Client: An arginine juts from the site I want to bind, flanked by two more on the same helix. The target is a cytochrome c domain-containing protein from Cytophagales, possibly just one domain of it.

Target sequence: MFIFLGAVCYNCSSPHKKLFQQLASQKDKSKYPNEDSELALLMREMDRDMKAIKKAIVNQQKIPKVLKKFKAIHAATPTETDMKTPQFTTLAELLLTNTKKLYKTSQPQRAYNRMVRNCLACHQSYCPGPVVRIKKLMMSESSQ

Starting 64-residue minibinder: QLDEDDEEFGELIDQAMDRLINAWLELKKNGKSPAEVDEAMSKFLEYVKEGDAEGVRKIVEKFA

Computed backbone of the complex, before any changes:
Amino acid sequence: MFIFLGAVCYNCSSPHKKLFQQLASQKDKSKYPNEDSELALLMREMDRDMKAIKKAIVNQQKIPKVLKKFKAIHAATPTETDMKTPQFTTLAELLLTNTKKLYKTSQPQRAYNRMVRNCLACHQSYCPGPVVRIKKLMMSESSQ
Amino acid sequence: QLDEDDEEFGELIDQAMDRLINAWLELKKNGKSPAEVDEAMSKFLEYVKEGDAEGVRKIVEKFA
């Protein structure tokens, strides 16, 4: 029997693990001096991503591709140990579904705002501290 | 036209999500199990993935 522990461990190094290591090294320690779960680090990165998407839509620029990064929600260690409920997973999957629509729609402003409402729904349920900040991400919606 | 149908479906999704989250929060506030809302949330996701506007509308109506 041939044992390749090194090769198996190498294959366990997913793109999400490298992402979380990078986020941990690049976080703004002055804003978040205490503990930082993988999920908390990812949420701060996603906030930056949402702002970049909003700016791209406003300026009619190419919208940055974030779907692969957002999929990391499922792999990120949560801030609270009991946070990963079926509802949490469902809201995360809905966000990924809404993100896919962002790149296929003729109305990216509306798709972006749906993503923001998805973020609000999750945070109202699990971590309401950022709710006021998330509301500020909304773009103006007109009936036109 | 397709944009109007997509917009209407998007509005149904937003409304259903708001209704489900408010129902979940109300049950938690009253110390009750959210199990029935969790089941509806799972069905809601399936309807969204399938593009099933009638299914989403039923969620909106159930949690009015």

Consultant: That arginine is the target's R114, between R110 and R117. The binder's first helix lies along them, while its second covers the target helix running from P86 to L94. Every structure and binding effect here is a computed estimate, with no experimental test behind it. Each mutant is compared with the template, meaning the best design so far.

Client: The binder's M41, in its second helix, rests against the target's Q87, T90 and L91. What does M41E do?

Consultant: Predicted binding is much weaker, and the mutant has no reliable docked position. Glutamate probably pays heavily for losing its water against this partly nonpolar patch, with no positive partner to compensate.

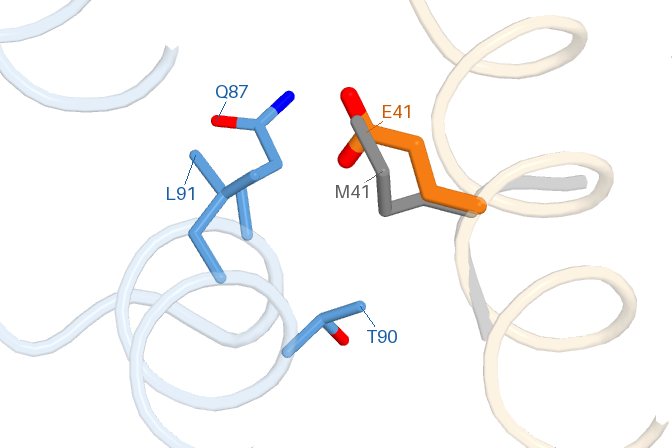
M41E beside the target's Q87, T90 and L91, with the old side chain gray, the new one orange and target residues blue. Each close-up shows one of several predicted models, with close polar atoms joined by dashes; the text goes by what most predictions agree on, which may be fewer bonds.

Client: Next door, the binder's S42 only grazes the target's T90. How about S42F?

Consultant: It is predicted to be tolerated, without a gain, so we keep serine. The ring also just brushes T90, suggesting that this position offers little surface to cover.

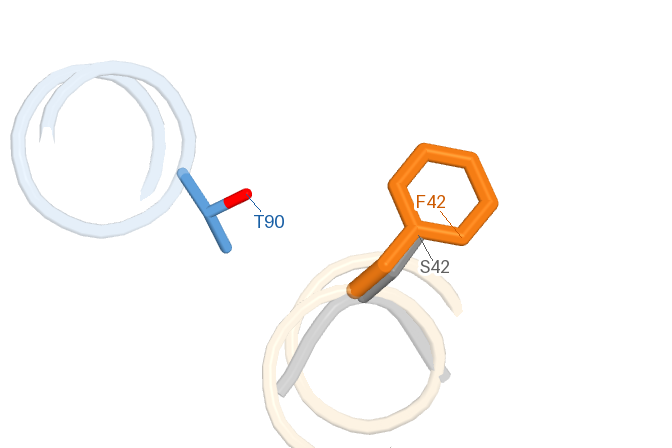
S42F with the target's T90.

Client: And M41W, replacing the methionine that lies on Q87, T90 and L91?

Consultant: That is expected to enhance affinity greatly, and it becomes the template. Tryptophan touches the same target residues and hydrogen bonds to Q87, while the binder's W24 loses its own bond to Q87. The broad ring likely covers the patch more fully while still offering a polar NH.

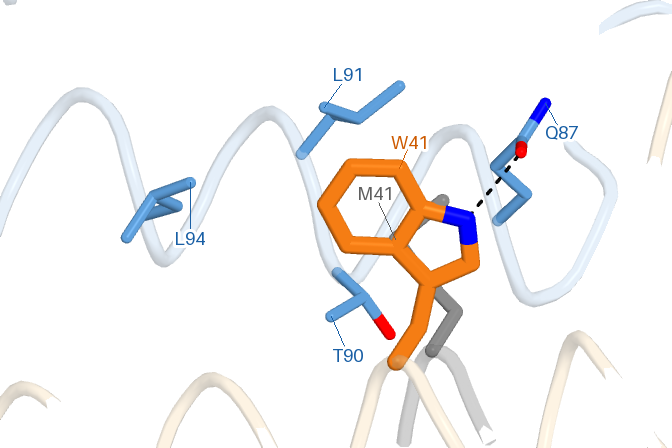
M41W among the target's Q87, T90, L91 and L94.

Client: One turn earlier, the binder's D38 sits against the target's P86. What about D38T?

Consultant: Predicted binding is far weaker. Threonine still meets P86, so the contacts don't explain the loss. Its branched side chain may suit the helix less well, but that is a guess.

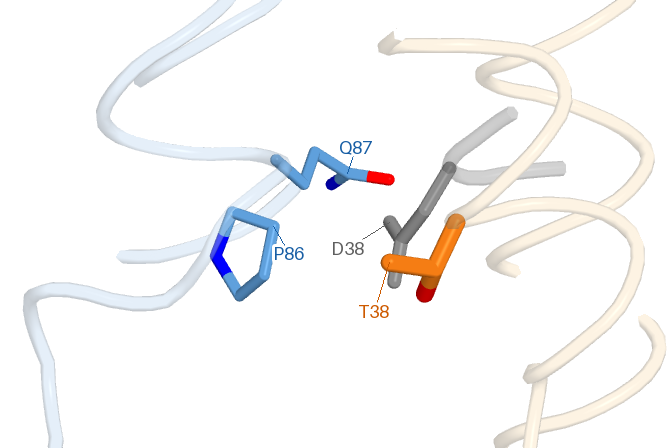
D38T near the target's P86 and Q87.

Client: In the first helix, the binder's E4 leans on the target's K101. Does E4Y matter?

Consultant: Expected affinity is about the same, and the template stands. Tyrosine finds no lasting contact, and the binder's E7 loses its salt bridge to the target's R110. Neither interaction seems essential.

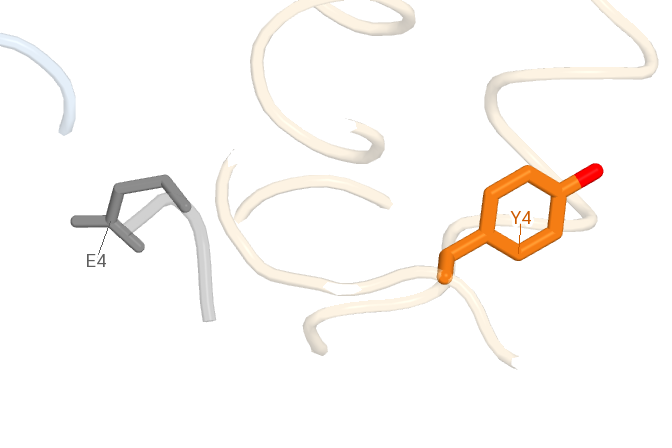
E4Y, with the old binder overlaid on the new pose and no target residue near enough to draw.

Client: In the template, the binder's K49 lightly touches the target's T97. What happens with K49R?

Consultant: It is expected to reduce affinity, so lysine stays. Arginine keeps the charge but only skims the target's E93, forming no salt bridge. Such faint contacts leave the cause unclear.

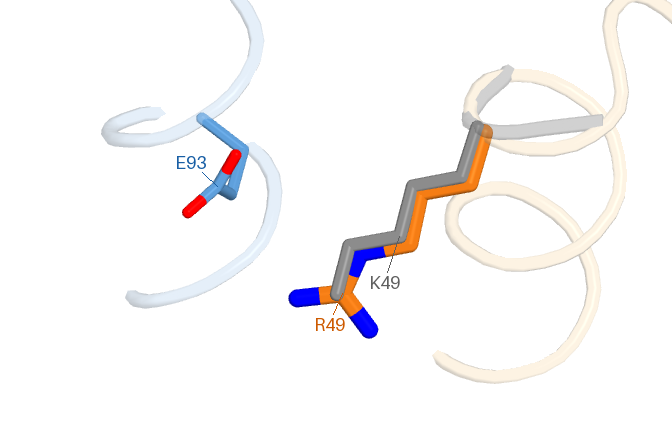
K49R and the target's E93, with the old binder overlaid on the new pose.

Client: The binder's L45 nestles against the target's T90, E93 and L94. How does L45F fare?

Consultant: It is predicted to be severely damaging. Phenylalanine has the same neighbors, so I suspect a problem of shape: a larger, flat ring may not settle where leucine fits.

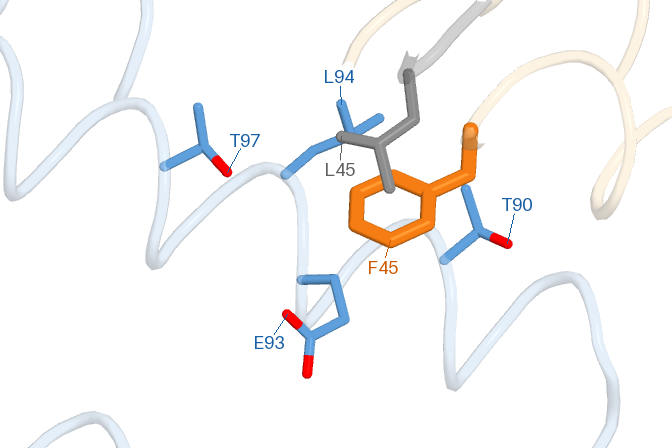
L45F alongside the target's T90, E93, L94 and T97.

Client: Our W41 covers the target's Q87, T90 and L91 and hydrogen bonds to Q87. What if we make W41H?

Consultant: Predicted binding is weaker, and we retain tryptophan. Histidine preserves the hydrogen bond and the contact with T90 but no longer reaches L91, which the binder's I21 now touches. Together with the methionine and glutamate results, this suggests that broad nonpolar coverage matters here and the hydrogen bond alone is not enough.

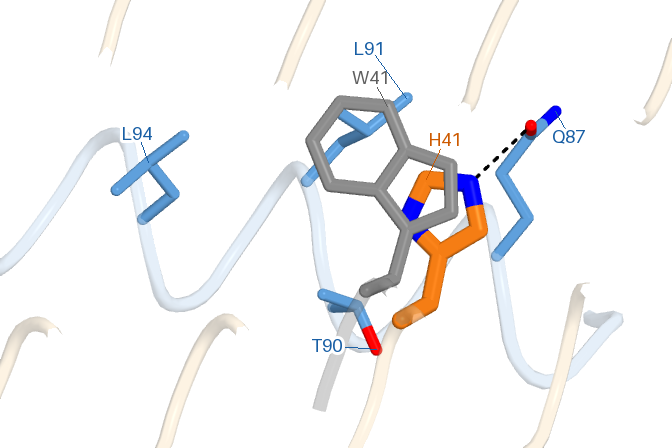
W41H with the target's Q87, T90, L91 and L94.

Client: The binder's I21 itself, in the first helix, lies on the target's A121. What of I21F?

Consultant: Expected affinity drops sharply, and no dependable arrangement of the complex emerges. Alanine's tiny side chain lets the helices approach closely, so a ring there plausibly pushes them apart.

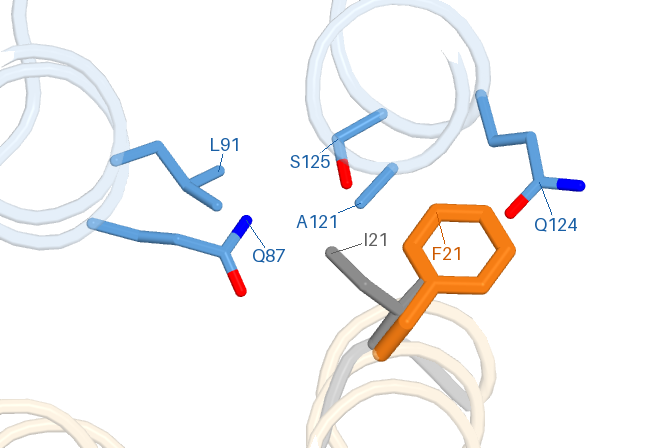
I21F overlaid on the earlier design's pose, with the target's Q87, L91, A121, Q124 and S125.

Client: The binder's D14 forms salt bridges with the target's R114 and R117, and lies against R117. What does D14E bring?

Consultant: The change is predicted to be advantageous, so it joins W41 in the template. Glutamate keeps both bridges and now lies along R114 too, probably thanks to its longer reach. The binder also shifts: its E7 trades a salt bridge with the target's R110 for one with R114, its D3 hydrogen bonds to S106, and its W41 reaches P86. The benefit may be spread across these adjustments.

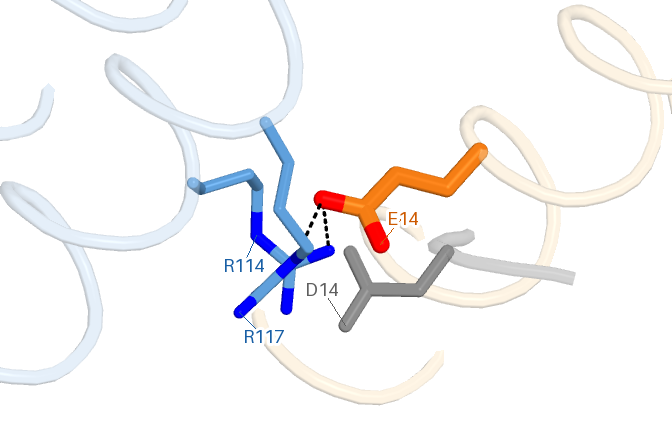
D14E beside the target's R114 and R117.

Client: The binder's L2, in the opening loop, has no persistent contact with the target. And L2D?

Consultant: Predicted binding hardly moves, so the change is left out. Aspartate stays clear of the target too, presumably too far away for its charge to count.

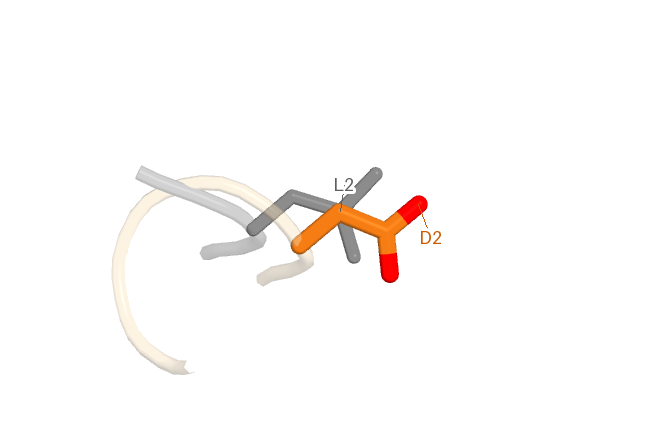
L2D, with no target residue close enough to show.

Client: Our E14 pairs with the target's R114 and R117. What follows from E14K?

Consultant: It is expected to reduce affinity drastically. Lysine still touches R117, but brings positive charge up against positive charge. The binder moves, losing the links from its E7 and G10 to R114 and from its D3 to S106. New ones, from its E4 to R114 and its D5 to T105, apparently cannot offset the repulsion and the lost bridges.

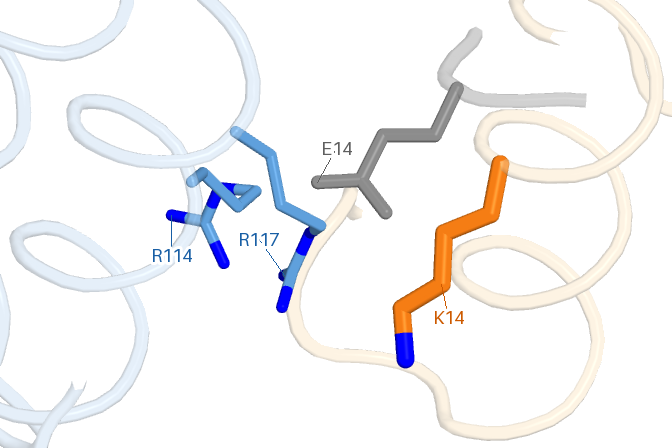
E14K facing the target's R114 and R117.

Client: The binder's G10 hydrogen bonds to the target's R114 through its backbone. How about G10Q?

Consultant: That is predicted to be tolerated but no better, so glycine remains. Glutamine lies against R114 in place of the backbone bond, and the binder's D3 lets go of the target's S106. The gain and losses may simply cancel.

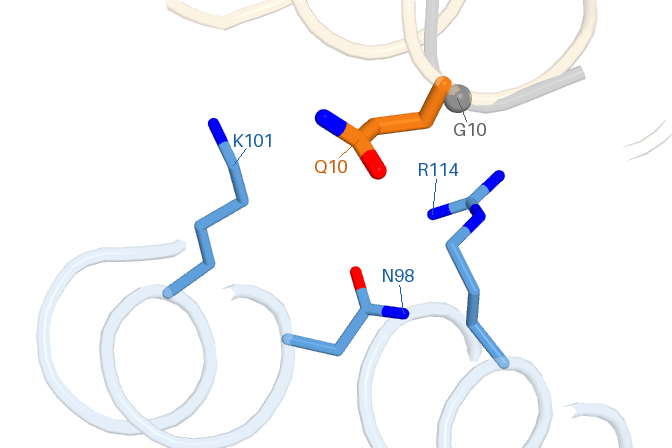
G10Q near the target's N98, K101 and R114.

Client: What about E14S, again replacing the glutamate that bridges to R114 and R117?

Consultant: Predicted binding is much weaker. Serine scarcely reaches either arginine, and the binder loses G10's bond to R114 and F44's contact with the target's T90. Since serine brings no repulsion, the attraction itself seems important. Negative charge with enough length fits all four residues seen here.

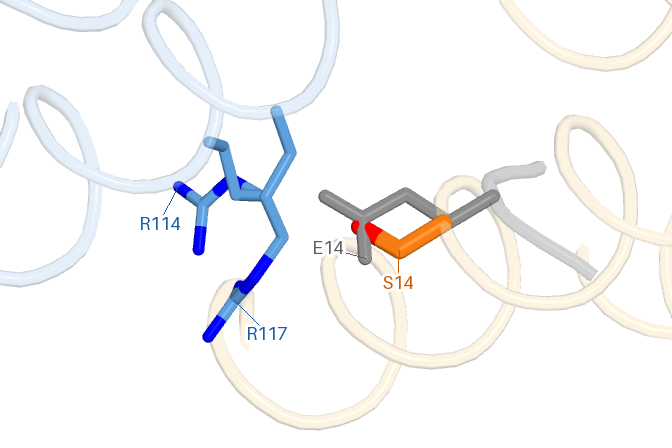
E14S with the target's R114 and R117.

Client: The binder's R57, in the third helix, makes no regular contact with the target. What does R57Q do?

Consultant: Expected affinity is essentially unchanged, and the template keeps arginine. Glutamine is equally out of contact, as you might expect for a position away from the interface.

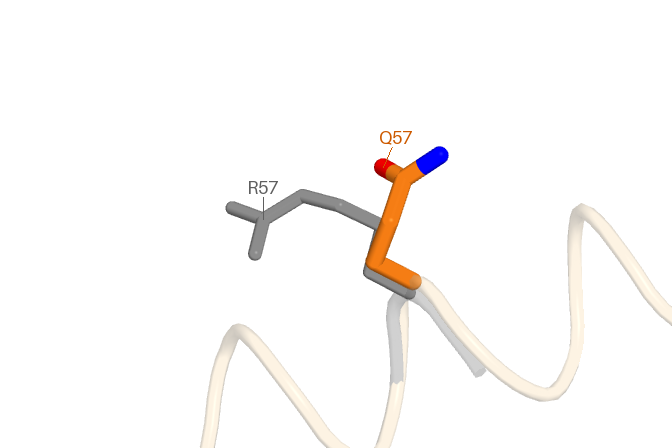
R57Q, with no target residue within drawing range.

Client: The binder's E11 just brushes the target's R114. And E11D?

Consultant: Predicted binding is stronger, and the change is adopted. Aspartate forms a salt bridge with R114 that glutamate lacks. The shorter chain likely holds its charge at a better distance, the reverse of the length preference at position 14.

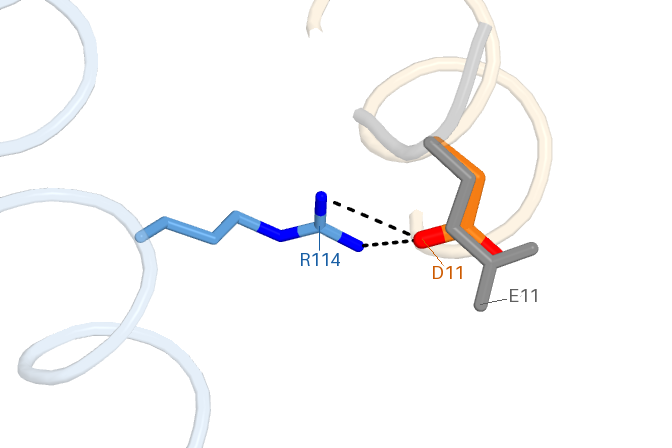
E11D beside the target's R114.

Client: Which design comes out best overall?

Consultant: The one carrying E11D/D14E/M41W. Its predicted binding is far stronger than the starting design's, and its interface is modeled with confidence.

Final sequence: QLDEDDEEFGDLIEQAMDRLINAWLELKKNGKSPAEVDEAWSKFLEYVKEGDAEGVRKIVEKFA

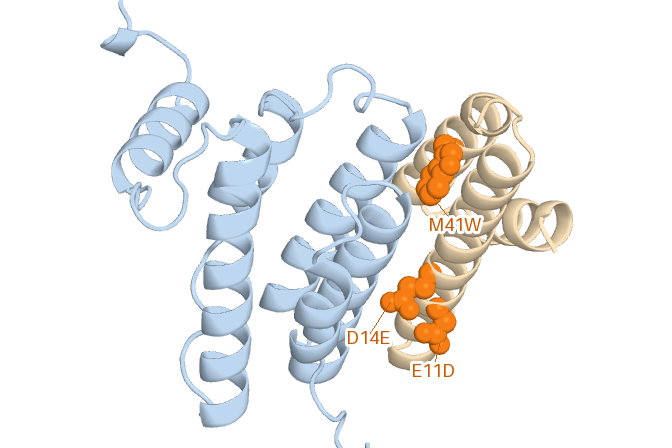
The whole final complex, with the target pale blue, the binder pale orange and the side chains that differ from the start as orange spheres.

Client: So what does this target want from a binder?

Consultant: The predictions favor acidic side chains facing its arginines, each matched to its distance: glutamate at binder position 14 for R114 and R117, and aspartate at 11 for R114. The binder's E7 adds bridges to R110 and R114.

On the neighboring patch they favor tryptophan at binder position 41, spanning the target's P86, Q87, T90 and L91, with aspartate kept at 38. Medium-sized aliphatic residues suit positions 21 and 45. The binder's I13, M17, F44 and V48 gather around the target's L94, and its W24 meets Q87 and S125, though no mutant probes these.

The predictions argue against lysine or serine at 14, glutamate or histidine at 41, phenylalanine at 21 or 45, threonine at 38 and arginine at 49. Positions 2, 4, 10, 42 and 57 each accept the one change tried, with no predicted gain.